Mutants of a minibinder against UPF0102 protein B5G27_14420

The target was UPF0102 protein B5G27_14420, from Bacillota.

Target sequence: MAERRGSRFQEQQRKSTRQTGTDYERAAGYYLEQLGYEILEYNYRCRAGEIDLIAKDGEYLVFCEVKYRSDGRKGSPLEAVGAGKQRTIFRCAMFYLAEHHIDDVPCRFDVVGIEGAEVVHIKNAFAG

Starting binder sequence: MLLRDIYEAWAPLVREQLRAARAAGDEALTRKVERELYYFAFLKRHGLQTPEGSAVIEEIRRDR

Computed backbone of the complex, before any changes:
């Protein structure tokens, strides 16, 4: 279910770090922290891809794709994640689990869309 | 989802990628995808906390 109330979140999001300008992945992380998530890592990279944000939501390890339009134009950051991008995200998630020897932690794949001041969060956006 | 569940969601998408790579004659992509299918099938089968799994994880780290 998508949630939409944006302007105050945008202001709060910008207070979470102190430099280098706006980083949409960091803004998504701040949003998730306000929901009680623990942010583990930004921009995890594997050989041919990356995961924008990795977090914990209770017992769940959450792999999060952040979608945005930097110029505020029309278009939806909620467009479905295509098969190619899903393939890349699954691949990187498996690399992460292998590197950390994580066997028994349930995982989830979420999308956080940022469009202007609006934030939309979709849990279990794909794979299940 | 556990690693094996992620593999089962991933493998069909990769098989499509592999078919396209082979049809295009993209040997580099073909070998890369085949290697990754092998690594993760191995880890799914043997587990992440076994000597066999750990050895493959070290190969994956070097290949990163």
């Amino acid at each position: 279910m998508a949630e939409r109330r944006g302007s105050r979140f945008q202001e709060q999001q910008r207070k979470s770090t102190r430099q280098t300008g706006t980083d949409y992945e960091r803004a998504a992380g701040y949003y998730l922290e306000q929901l009680g998530y623990e942010i583990l890592e930004y921009n995890y990279r594997c050989r041919a891809g990356e995961i924008d944000l990795i977090a914990k939501d209770g017992e769940y390890l959450v792999f999060c794709e952040v979608k945005y339009r930097s110029d505020g134009r029309k278009g939806s950051p909620l467009e479905a994640v295509g098969a190619g991008k899903q393939r890349t995200i699954f691949r990187c998630a498996m690399f992460y689990l292998a590197e950390h020897h994580i066997d028994d932690v349930p995982c989830r794949f979420d999308v956080v869309g940022i469009e202007g001041a609006e934030v939309v969060h979709i849990k279990n956006a794909f794979a299940g | 989802m556990l690693l094996r569940d992620i593999y089962e969601a991933w493998a069909p998408l990769v098989r499509e990628q592999l078919r396209a790579a082979r049809a295009a004659g993209d040997e580099a992509l073909t070998r890369k995808v085949e290697r990754e299918l092998y690594y993760f099938a191995f880890l799914k089968r043997h587990g992440l906390q076994t000597p066999e799994g750990s050895a493959v994880i070290e190969e994956i780290r070097r290949d990163r």

None of these binders was made or assayed; all structures and effects on binding are computed predictions.

The first mutant, Trp10Tyr in the binder's first helix, was predicted to bind far more weakly than the starting design. Trp10 had lain against the target's Arg87, Phe90, Arg91 and Met94, whereas the tyrosine mutant could not be placed reliably on the target. A smaller, more polar ring probably covered this patch less well than the broad indole. The starting design remained the incumbent.

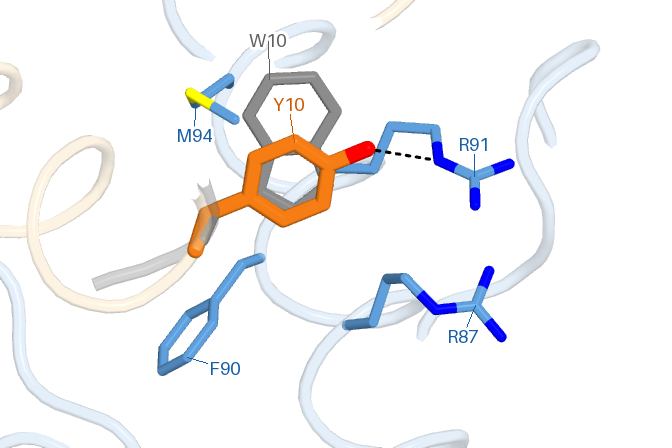
Trp10Tyr, with the old side chain in gray, the new one in orange, and the target's Arg87, Phe90, Arg91 and Met94 in blue. In every panel, a dashed line is a polar contact in that particular model; the description keeps to bonds found in a majority of the models.

Under Leu48His, in the loop after the binder's second helix, predicted affinity fell steeply. The leucine had touched the target's Leu97, Ala98, His101, Ile102 and Asp103, with a backbone hydrogen bond to His101. No dependable complex emerged with histidine, whose polar ring may have been a poor substitute for an aliphatic group.

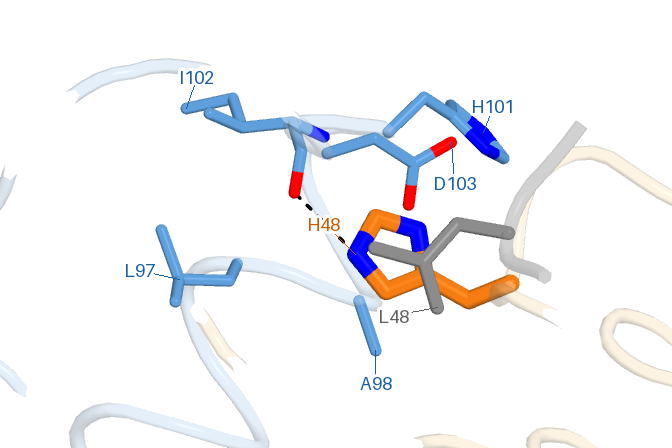
Leu48His beside the target's Leu97, Ala98, His101, Ile102 and Asp103.

In terms of predicted binding, Lys32Arg in the second helix was a large improvement, and this mutant became the incumbent. The lysine had only grazed the target's Ala48, while the arginine lay near the target's Arg91. Neighboring positive charges would ordinarily repel, so the contacts did not explain the gain.

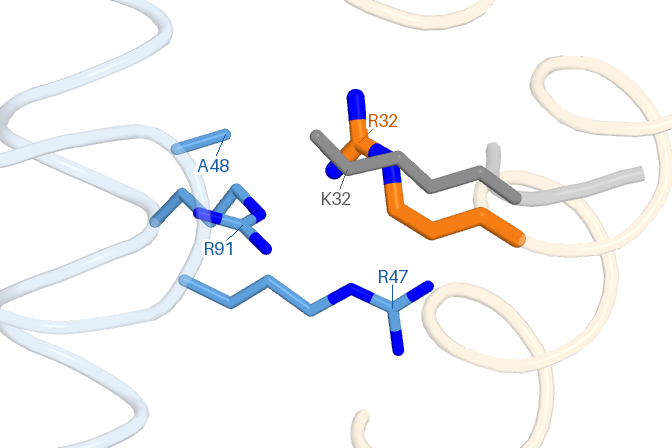
Lys32Arg with the target's Arg47, Ala48 and Arg91.

Following Phe40Trp, also in the second helix, computed binding was greatly reduced. The tryptophan kept the phenylalanine's contacts with the target's Met94 and Phe95 and reached Ala98 as well, but the binder's Ile57 lost contact with the target's His101. The larger ring may have disturbed the packing around it.

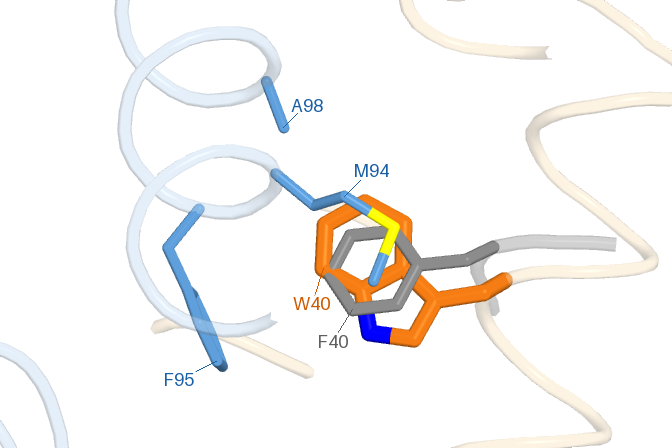
Phe40Trp with the target's Met94, Phe95 and Ala98.

Modeling suggested that Trp10Phe greatly loosened binding relative to the incumbent. The tryptophan's fit against the target's Arg87, Phe90, Arg91 and Met94 gave way to an uncertain placement of the binder. Since phenylalanine lacks a hydroxyl, the earlier result with tyrosine more likely reflected loss of the indole than added polarity.

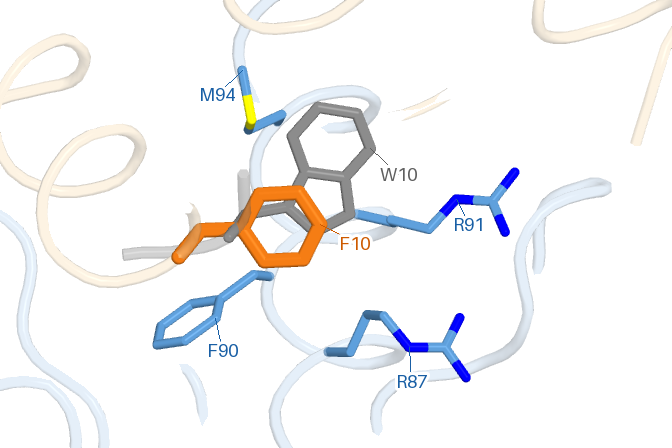
Trp10Phe with the target's Arg87, Phe90, Arg91 and Met94.

The effect of Trp10Tyr, now combined with the incumbent's Arg32, was again a large drop in predicted binding. This time a complex could be modeled, and the tyrosine met the same target residues as the tryptophan: Arg87, Phe90, Arg91 and Met94. Reaching the same neighbors apparently did not amount to filling the space between them.

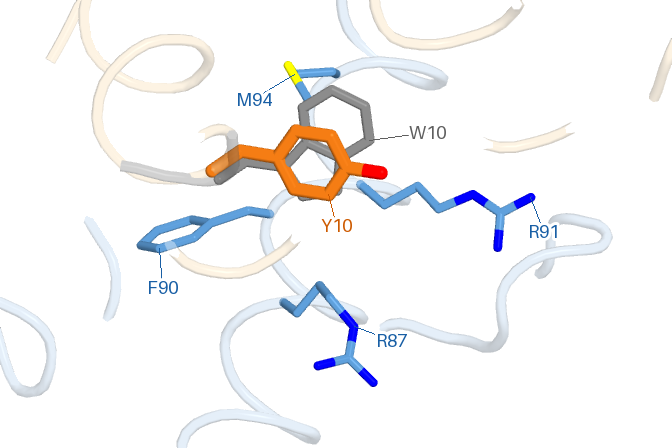
Trp10Tyr among the target's Arg87, Phe90, Arg91 and Met94.

Under Phe40Val, expected affinity moved sharply downward. The phenylalanine had rested on the target's Met94 and Phe95, and with valine the binder found no convincing position. Valine was probably too short to cover this hydrophobic surface, just as tryptophan had seemed too bulky.

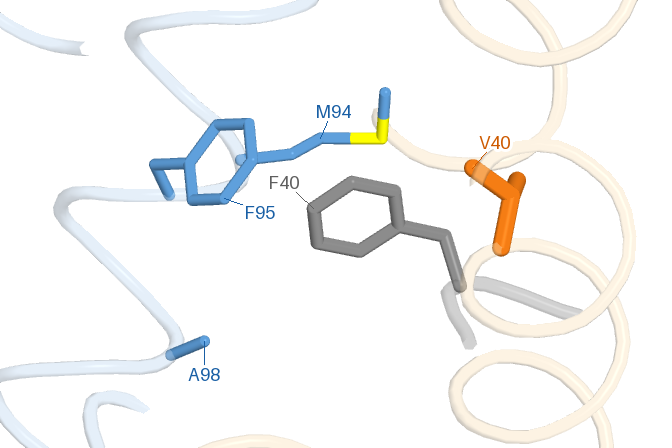
Phe40Val laid onto the incumbent's pose, with the target's Met94, Phe95 and Ala98.

Ile57Lys, in the binder's third helix, was a long step backward in predicted binding. The isoleucine had nestled against the target's Ala98 and His101; the mutant's contacts could not be assigned with confidence. A plausible cause was the cost of taking a charged amine out of water at a site previously covered by hydrocarbon.

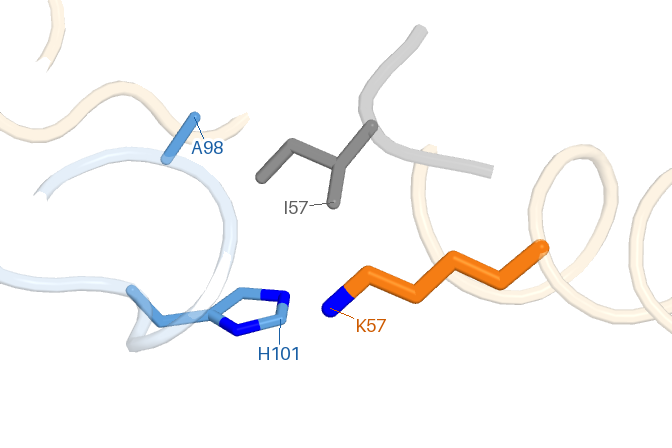
Ile57Lys laid onto the incumbent's pose, with the target's Ala98 and His101.

Following Leu2Ile, in the binder's N-terminal loop, computed binding was essentially unaltered. Both isomers leaned on the target's Asp104, suggesting that the position of the branch mattered little here. The incumbent kept Leu2.

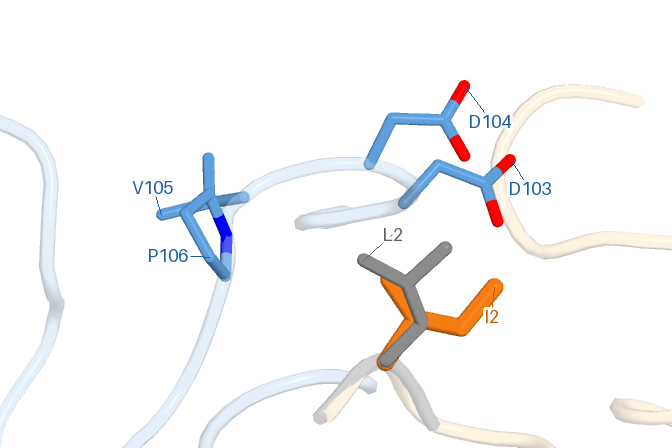
Leu2Ile with the target's Asp103, Asp104, Val105 and Pro106.

The calculations suggested that Glu36Ser, in the second helix, loosened binding severely. The glutamate had formed a salt bridge with the target's Arg91 and packed against both that residue and Phe95. The serine mutant yielded no trustworthy complex, presumably because a short, neutral side chain supplied neither the charge nor the reach.

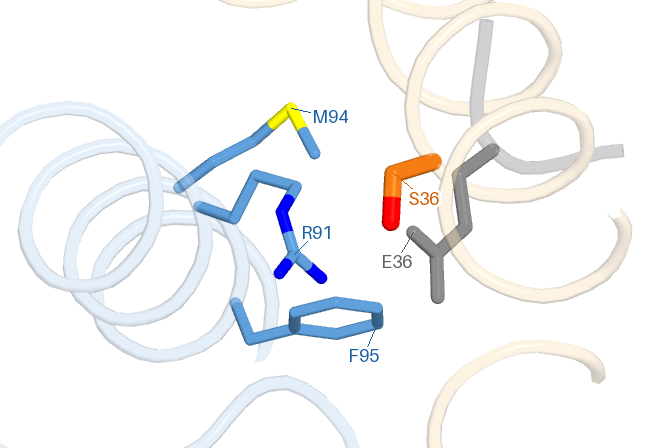
Glu36Ser with the target's Arg91, Met94 and Phe95.

What Gln17Glu did to predicted binding was reduce it. From the first helix, the glutamine had lain along the target's Arg87 and hydrogen-bonded to it. Glutamate kept the packing and formed a salt bridge, and the binder's Arg64 gained a contact with the target's Arg47. These contacts did not account for the loss, although desolvating a carboxylate can cost more than an ion pair returns.

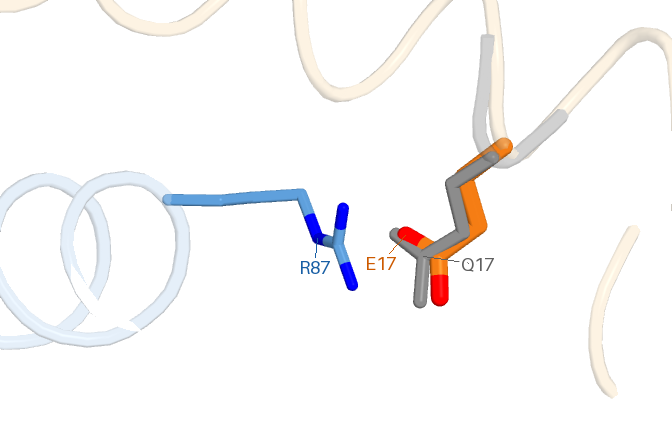
Gln17Glu beside the target's Arg87.

Under Leu13Ile, in the first helix, modeled affinity dropped a long way. Leucine had touched the target's Gln86, Arg87 and Phe90; isoleucine exchanged Gln86 for Arg91. The binder's Met1, Leu3 and Val14 picked up contacts, but its Ile6 lost the target's Phe90, and its Trp10 lost both Arg87 and Phe90. Branching close to the backbone may have shifted the helix and unseated the tryptophan.

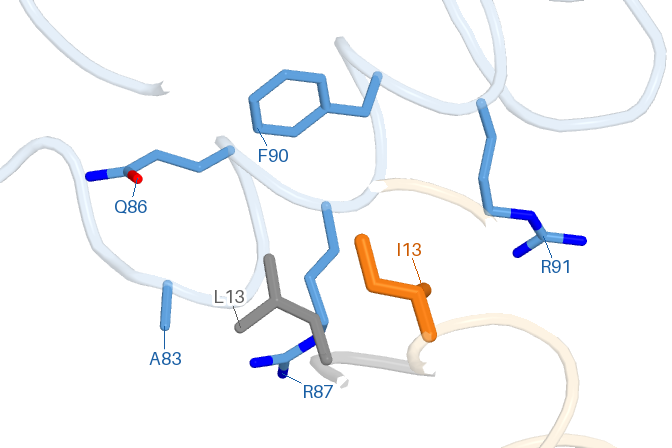
Leu13Ile with the target's Ala83, Gln86, Arg87, Phe90 and Arg91.

In terms of predicted binding, the neighboring mutation Val14Ala was an improvement, and it joined Lys32Arg in the incumbent. Valine had pressed on the target's Arg87, which alanine scarcely reached. The smaller residue may have left that arginine more room, or helped through its greater preference for a helix.

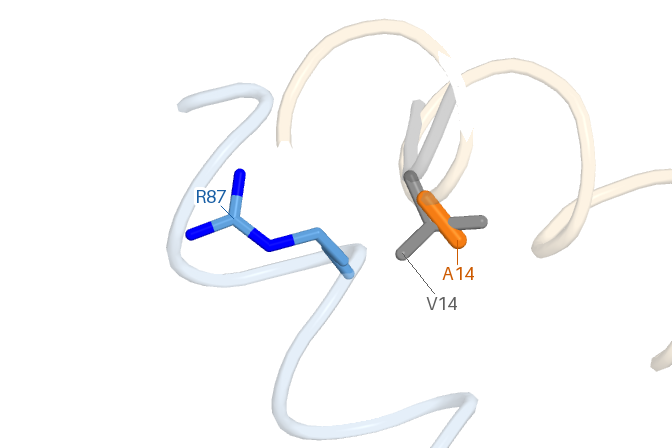
Val14Ala beside the target's Arg87.

Following Asp63Phe, at the end of the third helix, expected binding was about the same, and the mutation was not retained. The aspartate had only brushed the target's Arg47, whereas phenylalanine settled against the target's Phe95. An added aromatic contact so near the binder's terminus seemed to be worth little.

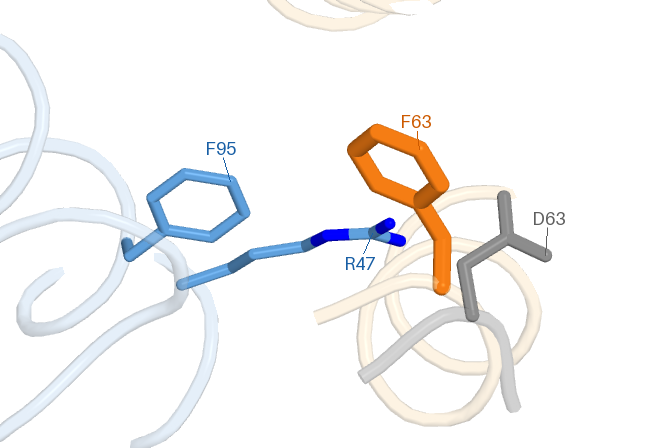
Asp63Phe with the target's Arg47 and Phe95.

The modeled complex suggested that Leu48Val tightened binding, and this mutant became the incumbent. Valine gave up the leucine's contacts with the target's Leu97 and Ala98 but kept those with His101, Ile102 and Asp103, including backbone hydrogen bonds to His101 and Asp103. Elsewhere, the binder's Leu2 reached the target's Val105, while its Leu3 gained a contact and its Gln49 a hydrogen bond with the target's Asp103. A compact aliphatic residue, unlike histidine, perhaps let the two proteins' loops fit more closely.

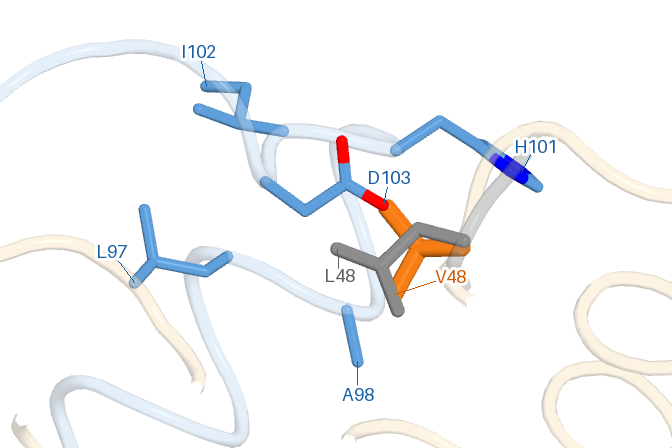
Leu48Val with the target's Leu97, Ala98, His101, Ile102 and Asp103.

Arg64Tyr, at the binder's C terminus, did essentially nothing to predicted binding, so the arginine stayed. Its salt bridge with the target's Glu99 was replaced in the mutant by packing against the target's Arg47 and Phe95 and a backbone hydrogen bond to Arg47. The two arrangements may have been of similar value, or both of little value.

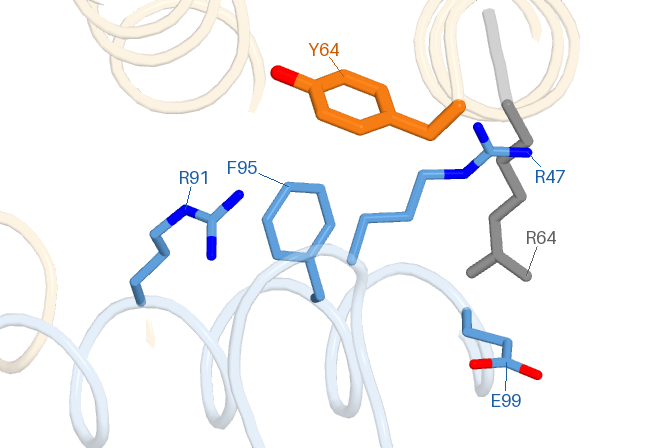
Arg64Tyr with the target's Arg47, Arg91, Phe95 and Glu99.

Under Phe40Leu, computed affinity hardly moved, and the incumbent stood. Leucine preserved the contacts with the target's Met94 and Phe95. The binder's Val48 gained the target's Ala98, its Gln49 touched Asp103 instead of hydrogen-bonding to it, and its Leu2 and Leu3 lost the target's Val105 and Asp103, respectively. Taken with valine and tryptophan, this implied that position 40 depended more on size than on aromaticity.

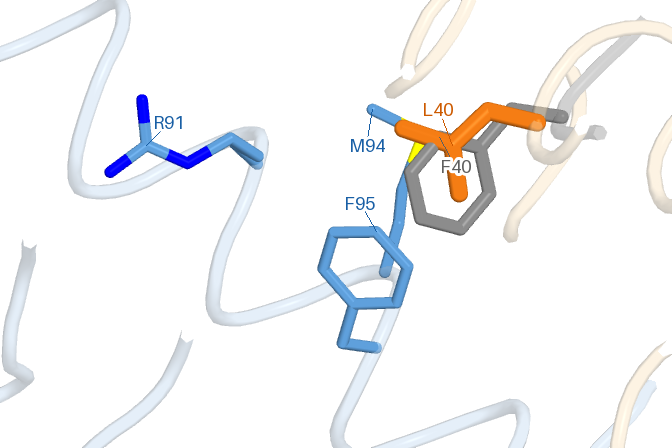
Phe40Leu with the target's Arg91, Met94 and Phe95.

The best design overall was Lys32Arg+Val14Ala+Leu48Val, which had a confidently modeled interface and was predicted to bind far better than the starting design.

Final binder sequence: MLLRDIYEAWAPLAREQLRAARAAGDEALTRRVERELYYFAFLKRHGVQTPEGSAVIEEIRRDR

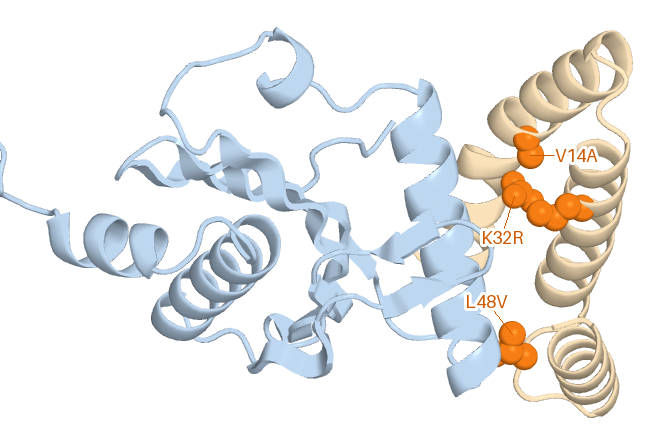
The final complex, with the target in pale blue, the binder in pale orange, and side chains that differ from the start as orange spheres.

The predictions favored a binder that covered the target's helical surface from Arg87 to Ala98 with closely fitted hydrophobic side chains: tryptophan at binder position 10, leucine at 13, phenylalanine or leucine at 40, and isoleucine at 57. Around these, they favored Glu36 opposite the target's Arg91, and neutral Gln17 and small Ala14 beside the target's Arg87. Valine was preferred at binder position 48, where the backbone hydrogen-bonded to the target's loop at His101 and Asp103, and arginine was preferred at 32 for reasons that remained unclear.

The changes to avoid, by the same predictions, were a smaller ring at binder position 10, isoleucine at 13, a negative charge at 17, serine at 36, too much or too little bulk at 40, histidine at 48 and lysine at 57. Positions 2, 63 and 64, near the binder's ends, tolerated the substitutions tried but gained nothing from them.